The surface that this binder covered on its target, a DUF6626 family protein from Pseudomonadota, was built from helices and the loops between them. It offered a patch of aliphatic and aromatic side chains, with acidic residues along one edge and lysines along another. The binder was an 84-residue helical miniprotein. Every structure and binding outcome described here came from a model, and none from an experiment.

Target sequence: MNNQTALNEIYNTLSNIGVVDTKREFYIDWLNRSEGYVRYLKHNNKQPSTDALAICSSKLKHYSKLLQQKKTTKMIELASVFTTYSTKLDLMICDNSTSKWMKQMNERTERTERIERIERIERTVH

Starting binder: SLPERLARQFVRRLRRRGYRFDESEQKAVDEVIDAVASGAFENEEEVLDLIEELIESEDEEFSVLLPYFYLYFLIHFDRIRLSR

The two are predicted to dock like this:
């Protein structure tokens, strides 16, 4: 599942319970992004940033904690929905970050091996 | 009043999403609006406390709308308080 799909699921849930009215409101209030962010991502064929996921996750945790303090069954059930989405976002953030540093490490290894191969060839010709 | 406007706005949002209120849900909606409209409140916490009291006072399982009202007010009061 990619970042946009996960955020769309959260948007639909928040919209169905009346918390947000439009995607514009969701991006401003829950991702701390400008009104044009949706169009920007689509135009540039990009996914929402890891920072946007983190802000959304943090806000979900905040309200989940406040709802759980009320101890009624229905409040706890609603809080559970928010915690479930927050946990999903946190796991995606970790996966995205792992992919980044593994890619960088692989690129550095390939560069080093190429340099060593060139130096070995130069030494052999000598 | 601000609480009454927020409650009516919340109901309009749900109806736009296709939410259909059965008789029990409509009664719960009306009860929240009447309570919020008729109450003299000093601060946002009193409105939240009122909604929580309504949730706790129901003998039957009412719609999940009351927790949704609570969350809606909570978010809007945070937004107003932090915008200064």
């Amino acid at each position: 599942m990619n970042n946009q799909t996960a955020l769309n699921e959260i948007y639909n849930t928040l919209s169905n319970i009346g918390v947000v009215d439009t995607k514009r409101e969701f991006y401003i209030d829950w991702l701390n992004r400008s009104e044009g962010y949706v169009r920007y991502l689509k135009h540039n064929n990009k996914q929402p940033s890891t920072d946007a996921l983190a802000i959304c996750s943090s806000k979900l945790k905040h309200y989940s904690k406040l709802l759980q303090q009320k101890k009624t069954t229905k409040m706890i059930e609603l809080a559970s929905v928010f915690t479930t989405y927050s946990t999903k976002l946190d796991l995606m953030i970790c996966d995205n970050s792992t992919s980044k540093w593994m890619k960088q490490m692989n690129e550095r290894t390939e560069r080093t091996e190429r340099i060593e191969r060139i130096e070995r060839i130069e030494r052999t010709v000598h | 009043s601000l609480p009454e406007r927020l409650a009516r706005q919340f109901v309009r949002r749900l109806r736009r999403r296709g939410y259909r209120f059965d008789e029990s849900e409509q009664k719960a909606v009306d009860e929240v609006i009447d309570a919020v409209a008729s109450g003299a409140f000093e601060n946002e916490e009193e409105v939240l406390d009122l909604i929580e009291e309504l949730i706790e006072s129901e003998d039957e399982e009412f719609s999940v709308l009351l927790p949704y009202f609570y969350l809606y007010f909570l978010i809007h009061f945070d937004r107003i308080r932090l915008s200064r």

At the start, the binder's helix 4 lay across the nonpolar patch, including target V19, Y63, L78 and F82. Helix 1 ran beside target residues S15 to D21, and helix 3 reached target K70 and M75. Each variant was built on the baseline, the best design up to that point, and compared with it. Changes always refer to binder residues.

The first variant made the change L14→M in helix 1, and predicted affinity rose. Leucine had rested against target I17, and methionine did the same. Nearby, binder F10 lost touch with target G18, while in helix 4 V64 reached target K74 and L71 reached target L67. The flexible methionine may have let the binder settle a little differently, though its own contact did not explain the gain. This became the baseline.

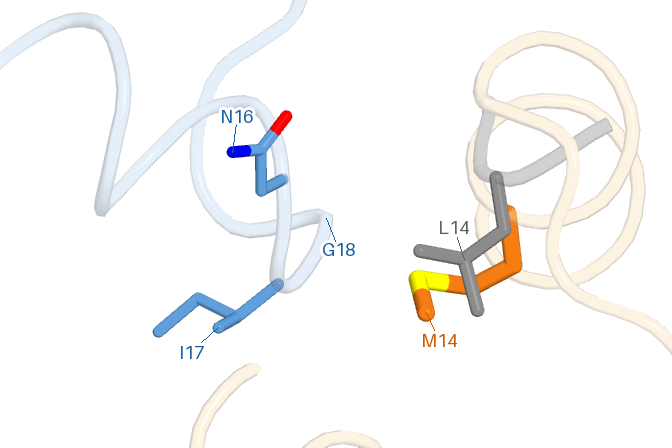
L14→M beside target N16, I17 and G18, with the old side chain in gray, the new one in orange and target residues in blue. In every panel, a dashed line is a polar contact in that particular model; the text goes by what most predictions agree on, which may be fewer bonds.

Y70→D, in helix 4, gave a predicted loss and was dropped. The tyrosine had hydrogen-bonded to target K70 and lain against both that lysine and target M75. Aspartate formed a salt bridge with the lysine and still touched the methionine, but the packing along the lysine disappeared, as did binder I55's contact with target M75. An exposed charge pair was probably poor compensation for a broad aromatic ring.

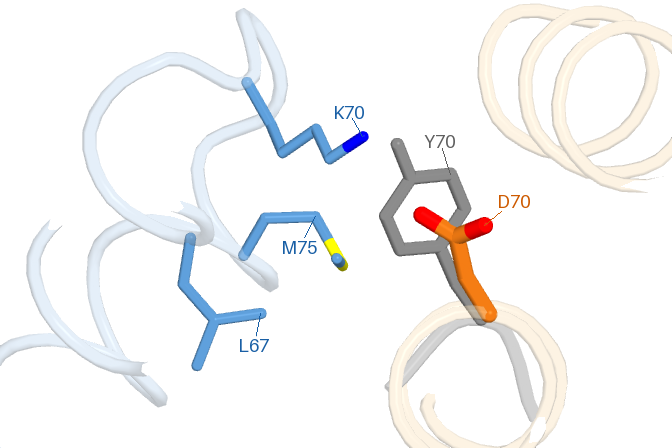
Y70→D with target L67, K70 and M75.

Pairing M14→F with H76→G left predicted binding about the same. In helix 1, phenylalanine kept the contact with target I17 and added target G18, which binder F10 also regained. In helix 4, glycine gave up the histidine's faint touch on target E25. Either both changes mattered little or they offset each other, and the baseline stayed.

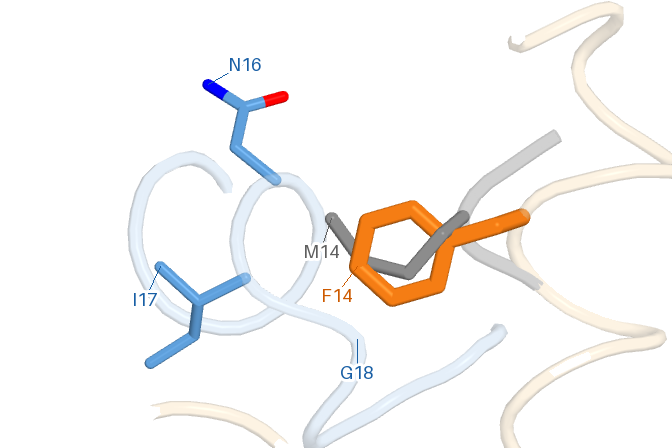
M14→F near target N16, I17 and G18.

R16→K, in helix 1, made no real difference to predicted affinity and was not kept. Lysine formed the same salt bridge to target D21 as arginine had, and binder R13 picked up a contact with target G18. Either positive side chain appeared to serve here.

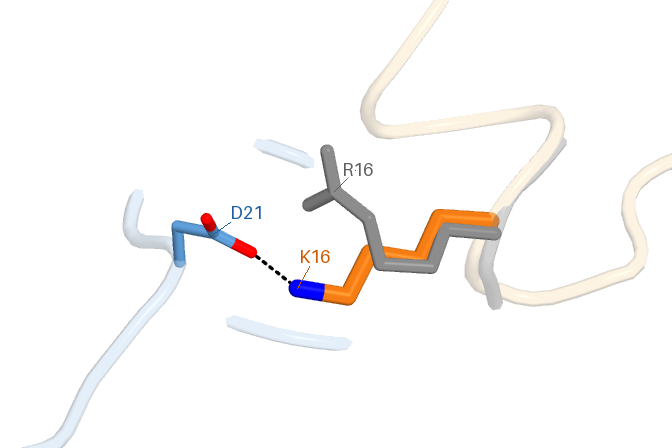
R16→K and target D21.

With Y68→I in helix 4, the design was expected to be a much weaker binder. Tyrosine had spanned target I17 and L78, whereas the shorter, branched isoleucine reached only I17. The ring's reach across these two nonpolar residues seemed to matter, since being hydrophobic was not enough. The tyrosine stayed.

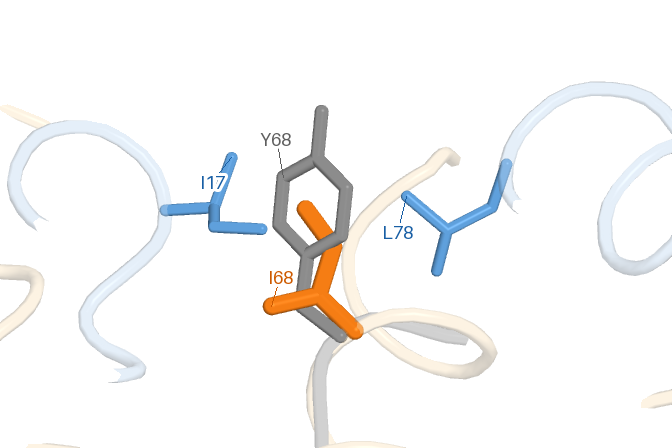
Y68→I with target I17 and L78.

Combining Y68→I with L71→Y made the design far less likely to bind, by the model, and it was discarded. Binder L71, in helix 4, had sat amid target V19, Y63, L67, L78 and F82. The model could not place this variant reliably, so its new contacts could not be read. Because Y68→I alone had already caused a large predicted loss, the result said little about tyrosine at 71.

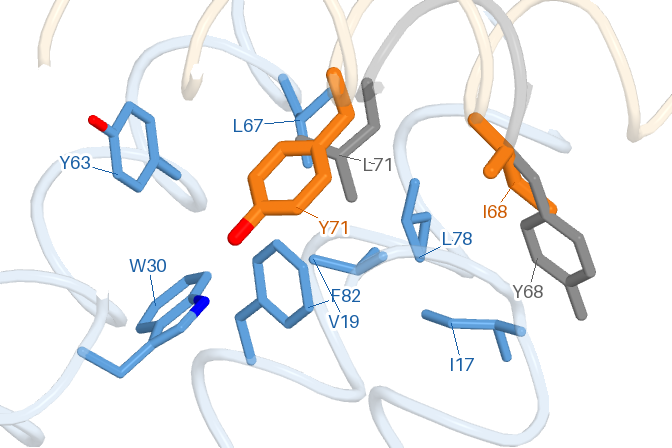
L71→Y and Y68→I with target I17, V19, W30, Y63, L67, L78 and F82.

Q9→E together with I75→V produced a predicted gain. In helix 4, valine kept isoleucine's contacts with target V19, W30 and Y63 despite being one carbon smaller. In helix 1, glutamine had made no lasting contact, and glutamate now lay near target D21, a pairing of like charges that would normally be unfavorable. Valine may have fitted more comfortably, but the contacts offered no clear explanation and neither change was tested alone. Both entered the baseline.

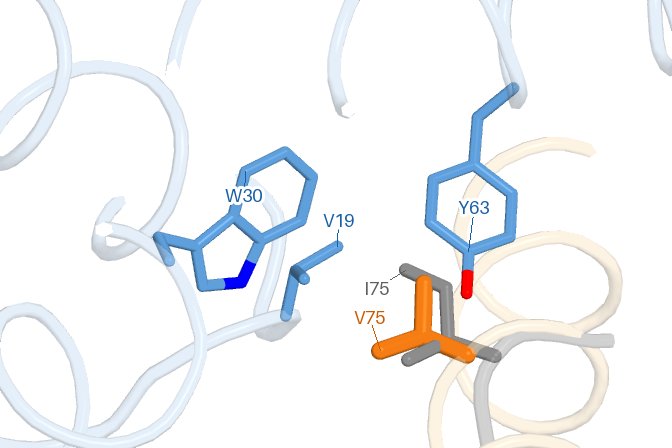
I75→V with target V19, W30 and Y63.

Predicted affinity fell sharply with R17→D and D78→A, which were rejected. In helix 1, the arginine had hydrogen-bonded to target S15 and N16. In helix 4, the aspartate had hydrogen-bonded to target Y63 and leaned against it. No trustworthy binding arrangement emerged for the variant. Removing polar anchors from both helices may have been too much, but their shares could not be separated.

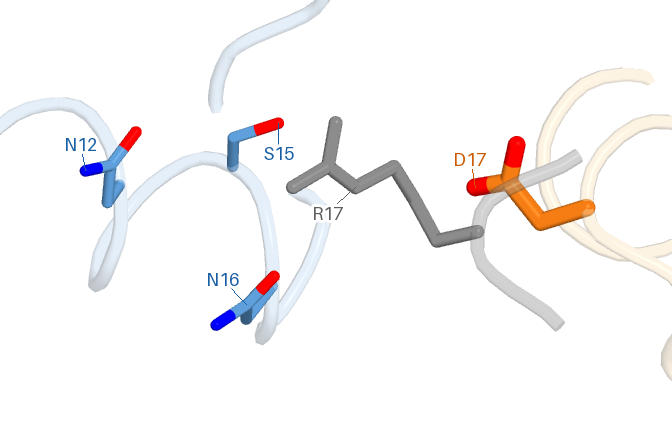
R17→D near target N12, S15 and N16.

The variant with R16→K and R79→K was expected to be a stronger binder. Each lysine kept its arginine's salt bridges, position 16 to target D21 and position 79, in helix 4, to target E25 and D29. Binder R12 also gained a salt bridge to target D21, and binder R17 came to rest on target N16. R16→K had been neutral on an earlier baseline, which hinted that position 79 or the combination was responsible. Both lysines were carried into the new baseline.

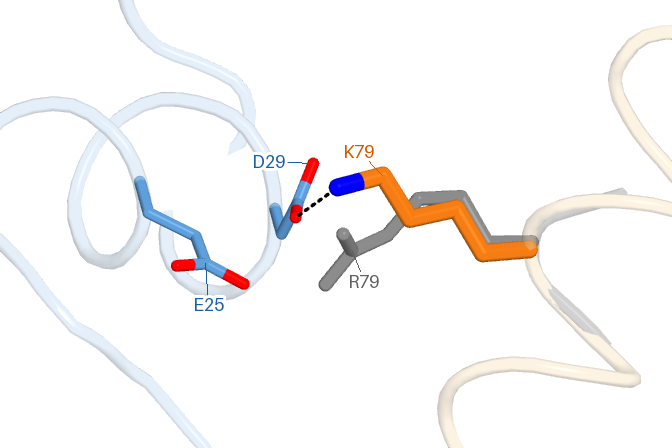
R79→K with target E25 and D29.

Y70→D with L71→A brought a large predicted loss, and the baseline held. Aspartate again traded packing on target K70 for a salt bridge, and binder I55 again lost target M75. Alanine only grazed target V19, L67 and L78, and no longer reached Y63 or F82. It probably left a hollow in the nonpolar center of the interface, adding to the cost already seen for Y70→D.

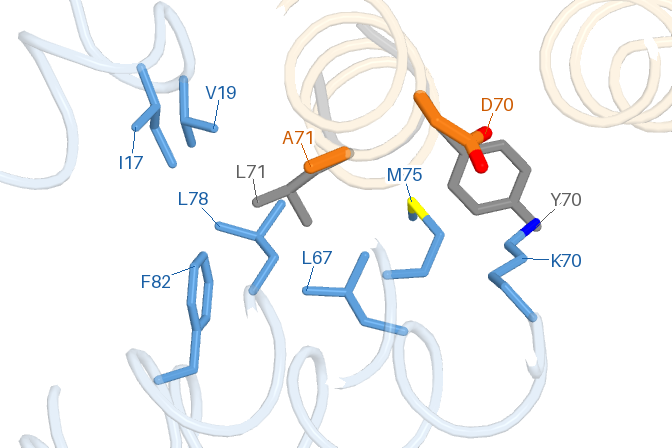
L71→A and Y70→D with target V19, L67, K70, M75, L78 and F82.

Predicted binding was essentially unchanged by E60→D and V64→S, and neither was adopted. Position 60, in a loop, made no steady contact as either acid. In helix 4, V64 had no steady contact in this baseline, and serine merely brushed target K74. Both positions appeared peripheral.

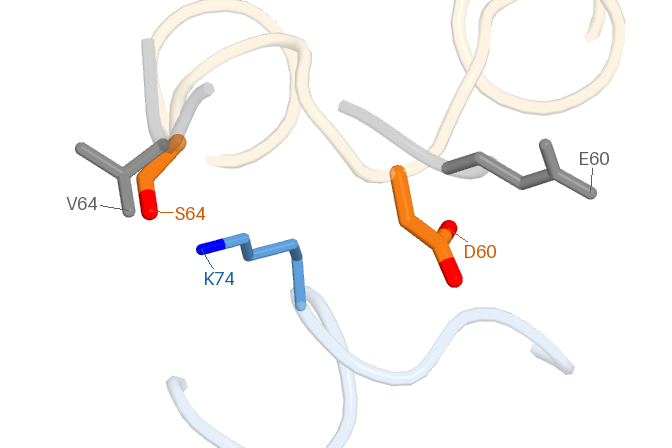
V64→S and E60→D, with target K74.

When L48→F accompanied Y70→D, predicted binding was much weaker. In helix 3, leucine had made no steady contact, and phenylalanine only skimmed target K70. Aspartate at 70 showed its earlier pattern, with a salt bridge gained and packing lost. The drop exceeded that of Y70→D alone, but the contacts did not reveal why, and the baseline had changed in between. The variant was set aside.

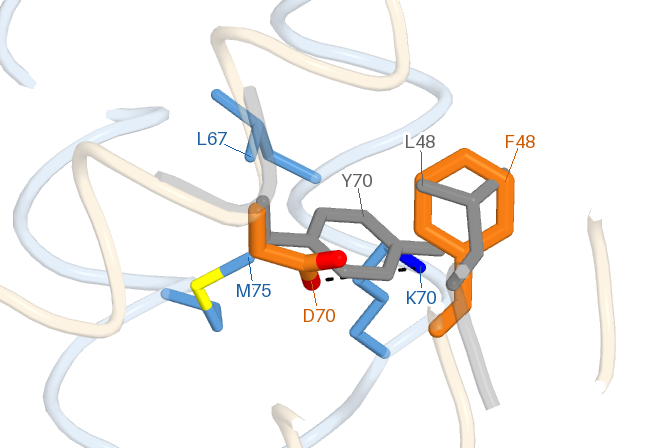
Y70→D and L48→F with target L67, K70 and M75.

R13→M and F62→L lowered predicted affinity and were not retained. From helix 1, the arginine had hydrogen-bonded to the backbone of target G18 and V19, lain against D21 and formed a salt bridge with E25. Methionine, which is uncharged and cannot donate such bonds, kept only the contact with D21. Loop residue 62 lost just a marginal touch on target K74, so the arginine was the likelier source of the loss.

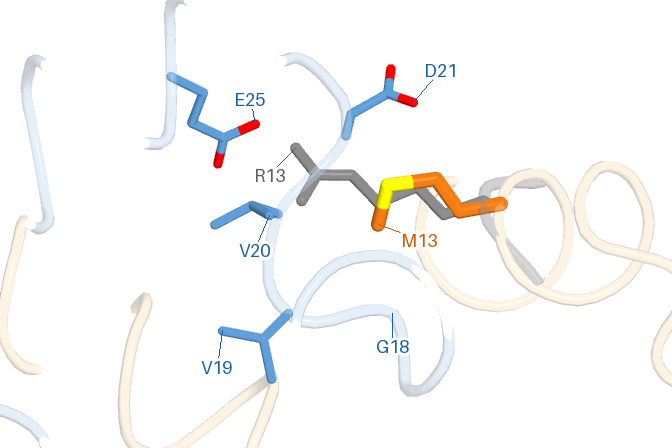
R13→M with target G18, V19, V20, D21 and E25.

E31→R with P67→S left the design about as likely to bind, by the model, so the baseline stood. Position 31, in helix 2, had no steady target contact before or after. In helix 4, proline's packing on target K74 gave way to serine's light touches on target K74, M75 and L78. Binder R13 lost its hydrogen bond to target G18 and binder I55 slipped off target M75, suggesting that those contacts were not individually essential.

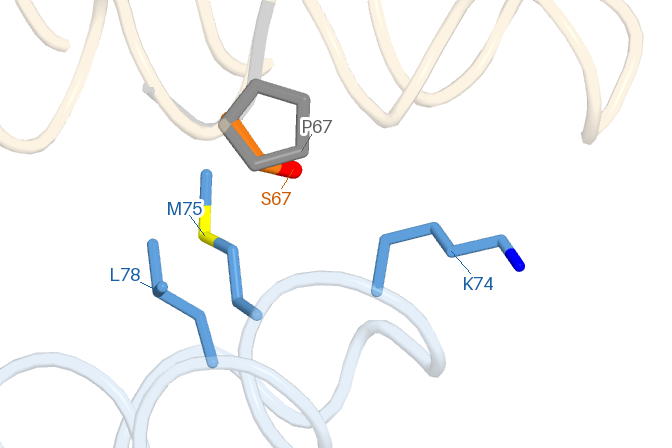
P67→S with target K74, M75 and L78.

L74→A, in helix 4, had little effect on predicted affinity and was not taken forward. Leucine had nestled against target Y63 and L66, which alanine hardly reached. A visible hydrophobic contact could evidently be given up cheaply, perhaps because this one lay toward the rim of the patch.

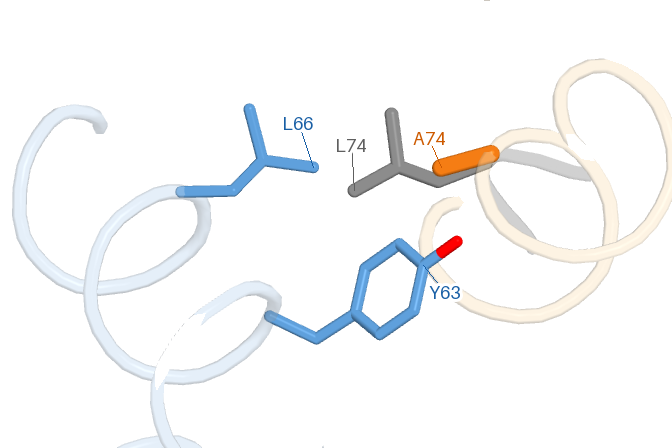
L74→A with target Y63 and L66.

A predicted loss followed R17→I and K79→R, and both were dropped. Isoleucine still touched target N16 but could not make arginine's hydrogen bond to target S15, and binder R13 lost its bond to target G18. Arginine at 79 kept the salt bridges to target E25 and D29. The missing hydrogen bonds were a plausible cause, although the variant also undid part of an earlier predicted gain.

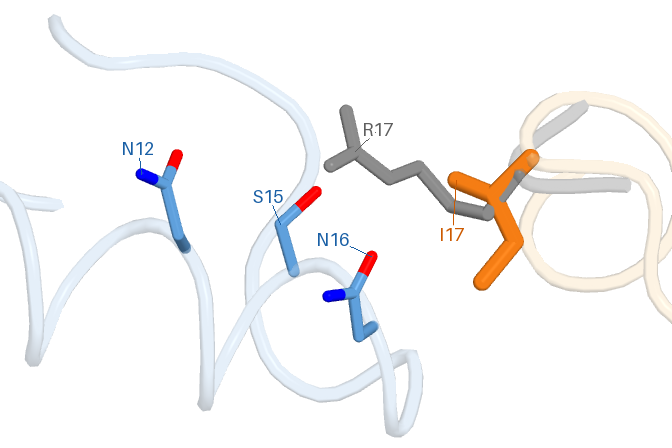
R17→I near target N12, S15 and N16.

K16→R with L71→N was expected to be a far weaker binder and was rejected. Arginine kept the salt bridge to target D21, though binder R12 lost its own. Asparagine still met target L67, L78 and F82 but lost V19 and Y63. Since swapping arginine and lysine at 16 had been neutral alone, the likelier problem was a polar amide buried among nonpolar side chains.

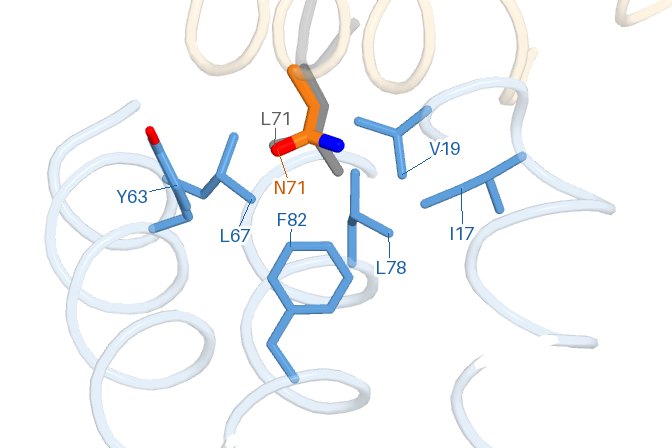
L71→N with target I17, V19, Y63, L67, L78 and F82.

With E9→D and R13→Q, predicted binding was weaker, and the baseline remained. Aspartate at 9 no longer sat near target D21, which removed the like-charge pairing. Glutamine at 13 kept a hydrogen bond to the backbone of target G18, but lost the bond to V19 and the salt bridge to E25. As with methionine, the result suggested that this site suited arginine's charge and reach.

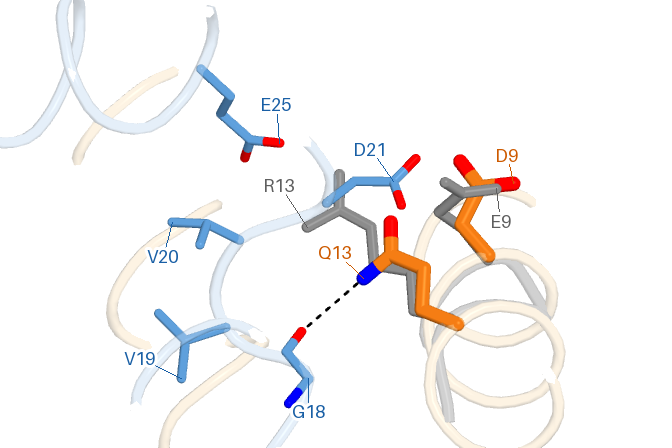
R13→Q and E9→D with target G18, V19, V20, D21 and E25.

L71→Y with H76→Y, both in helix 4, sent predicted affinity steeply down and was not kept. Tyrosine at 71 retained all of leucine's partners and added target L14 and I17. At 76, histidine's hydrogen bond to the backbone of target V19 was replaced by one from tyrosine to target E25. More contacts did not mean a better fit. The larger ring at 71 may have crowded the pocket or buried its hydroxyl, though the change at 76 could also have contributed.

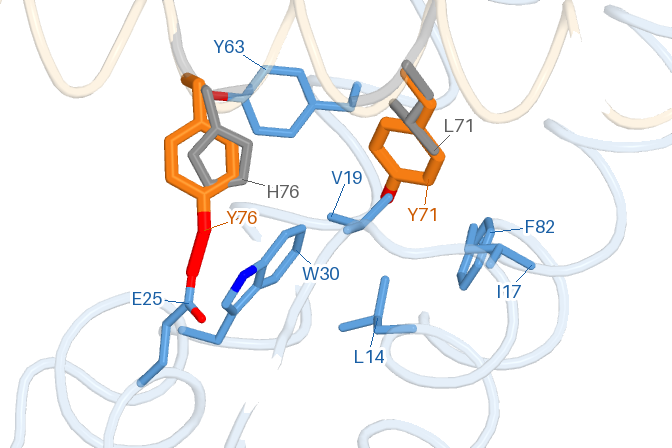
L71→Y and H76→Y with target L14, I17, V19, E25, W30, Y63 and F82.

The best design overall therefore carried Q9→E, L14→M, R16→K, I75→V and R79→K. It was expected to be a much stronger binder than the starting design, and its interface was modelled with confidence.

Final binder: SLPERLAREFVRRMRKRGYRFDESEQKAVDEVIDAVASGAFENEEEVLDLIEELIESEDEEFSVLLPYFYLYFLVHFDKIRLSR

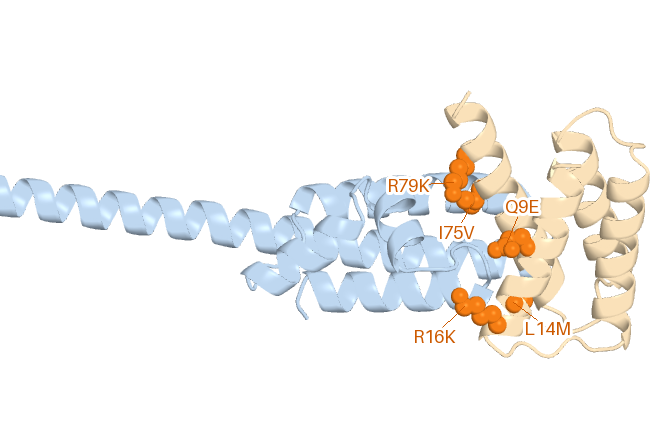
The final complex, with the target in pale blue, the binder in pale orange and the side chains that differ from the start as orange spheres.

Against this target, the predictions favored a closely fitted nonpolar face on the binder's helix 4. Single changes supported tyrosine at 68, spanning target I17 and L78, and tyrosine at 70, lying along target K70 and M75. Leucine was preferred at 71, where every smaller, polar or larger replacement came with a large predicted loss, though always alongside another change. Valine at 75 suited target V19, W30 and Y63, and methionine at 14 improved on leucine beside target I17.

Around that core, the model favored positive side chains that could donate hydrogen bonds: arginine at 13 for the target's loop backbone and E25, arginine at 17 for target S15, lysine or arginine at 16 for target D21, and tentatively lysine at 79 for target E25 and D29. Aspartate at 78, bonded to target Y63, seemed prudent to keep, while binder positions 31, 60, 64, 67 and 74 tolerated the changes tried. The predictions argued against shrinking the ring at 68, trading the ring at 70 for a salt bridge, disturbing the leucine at 71, or removing the positive charge at 13 or 17.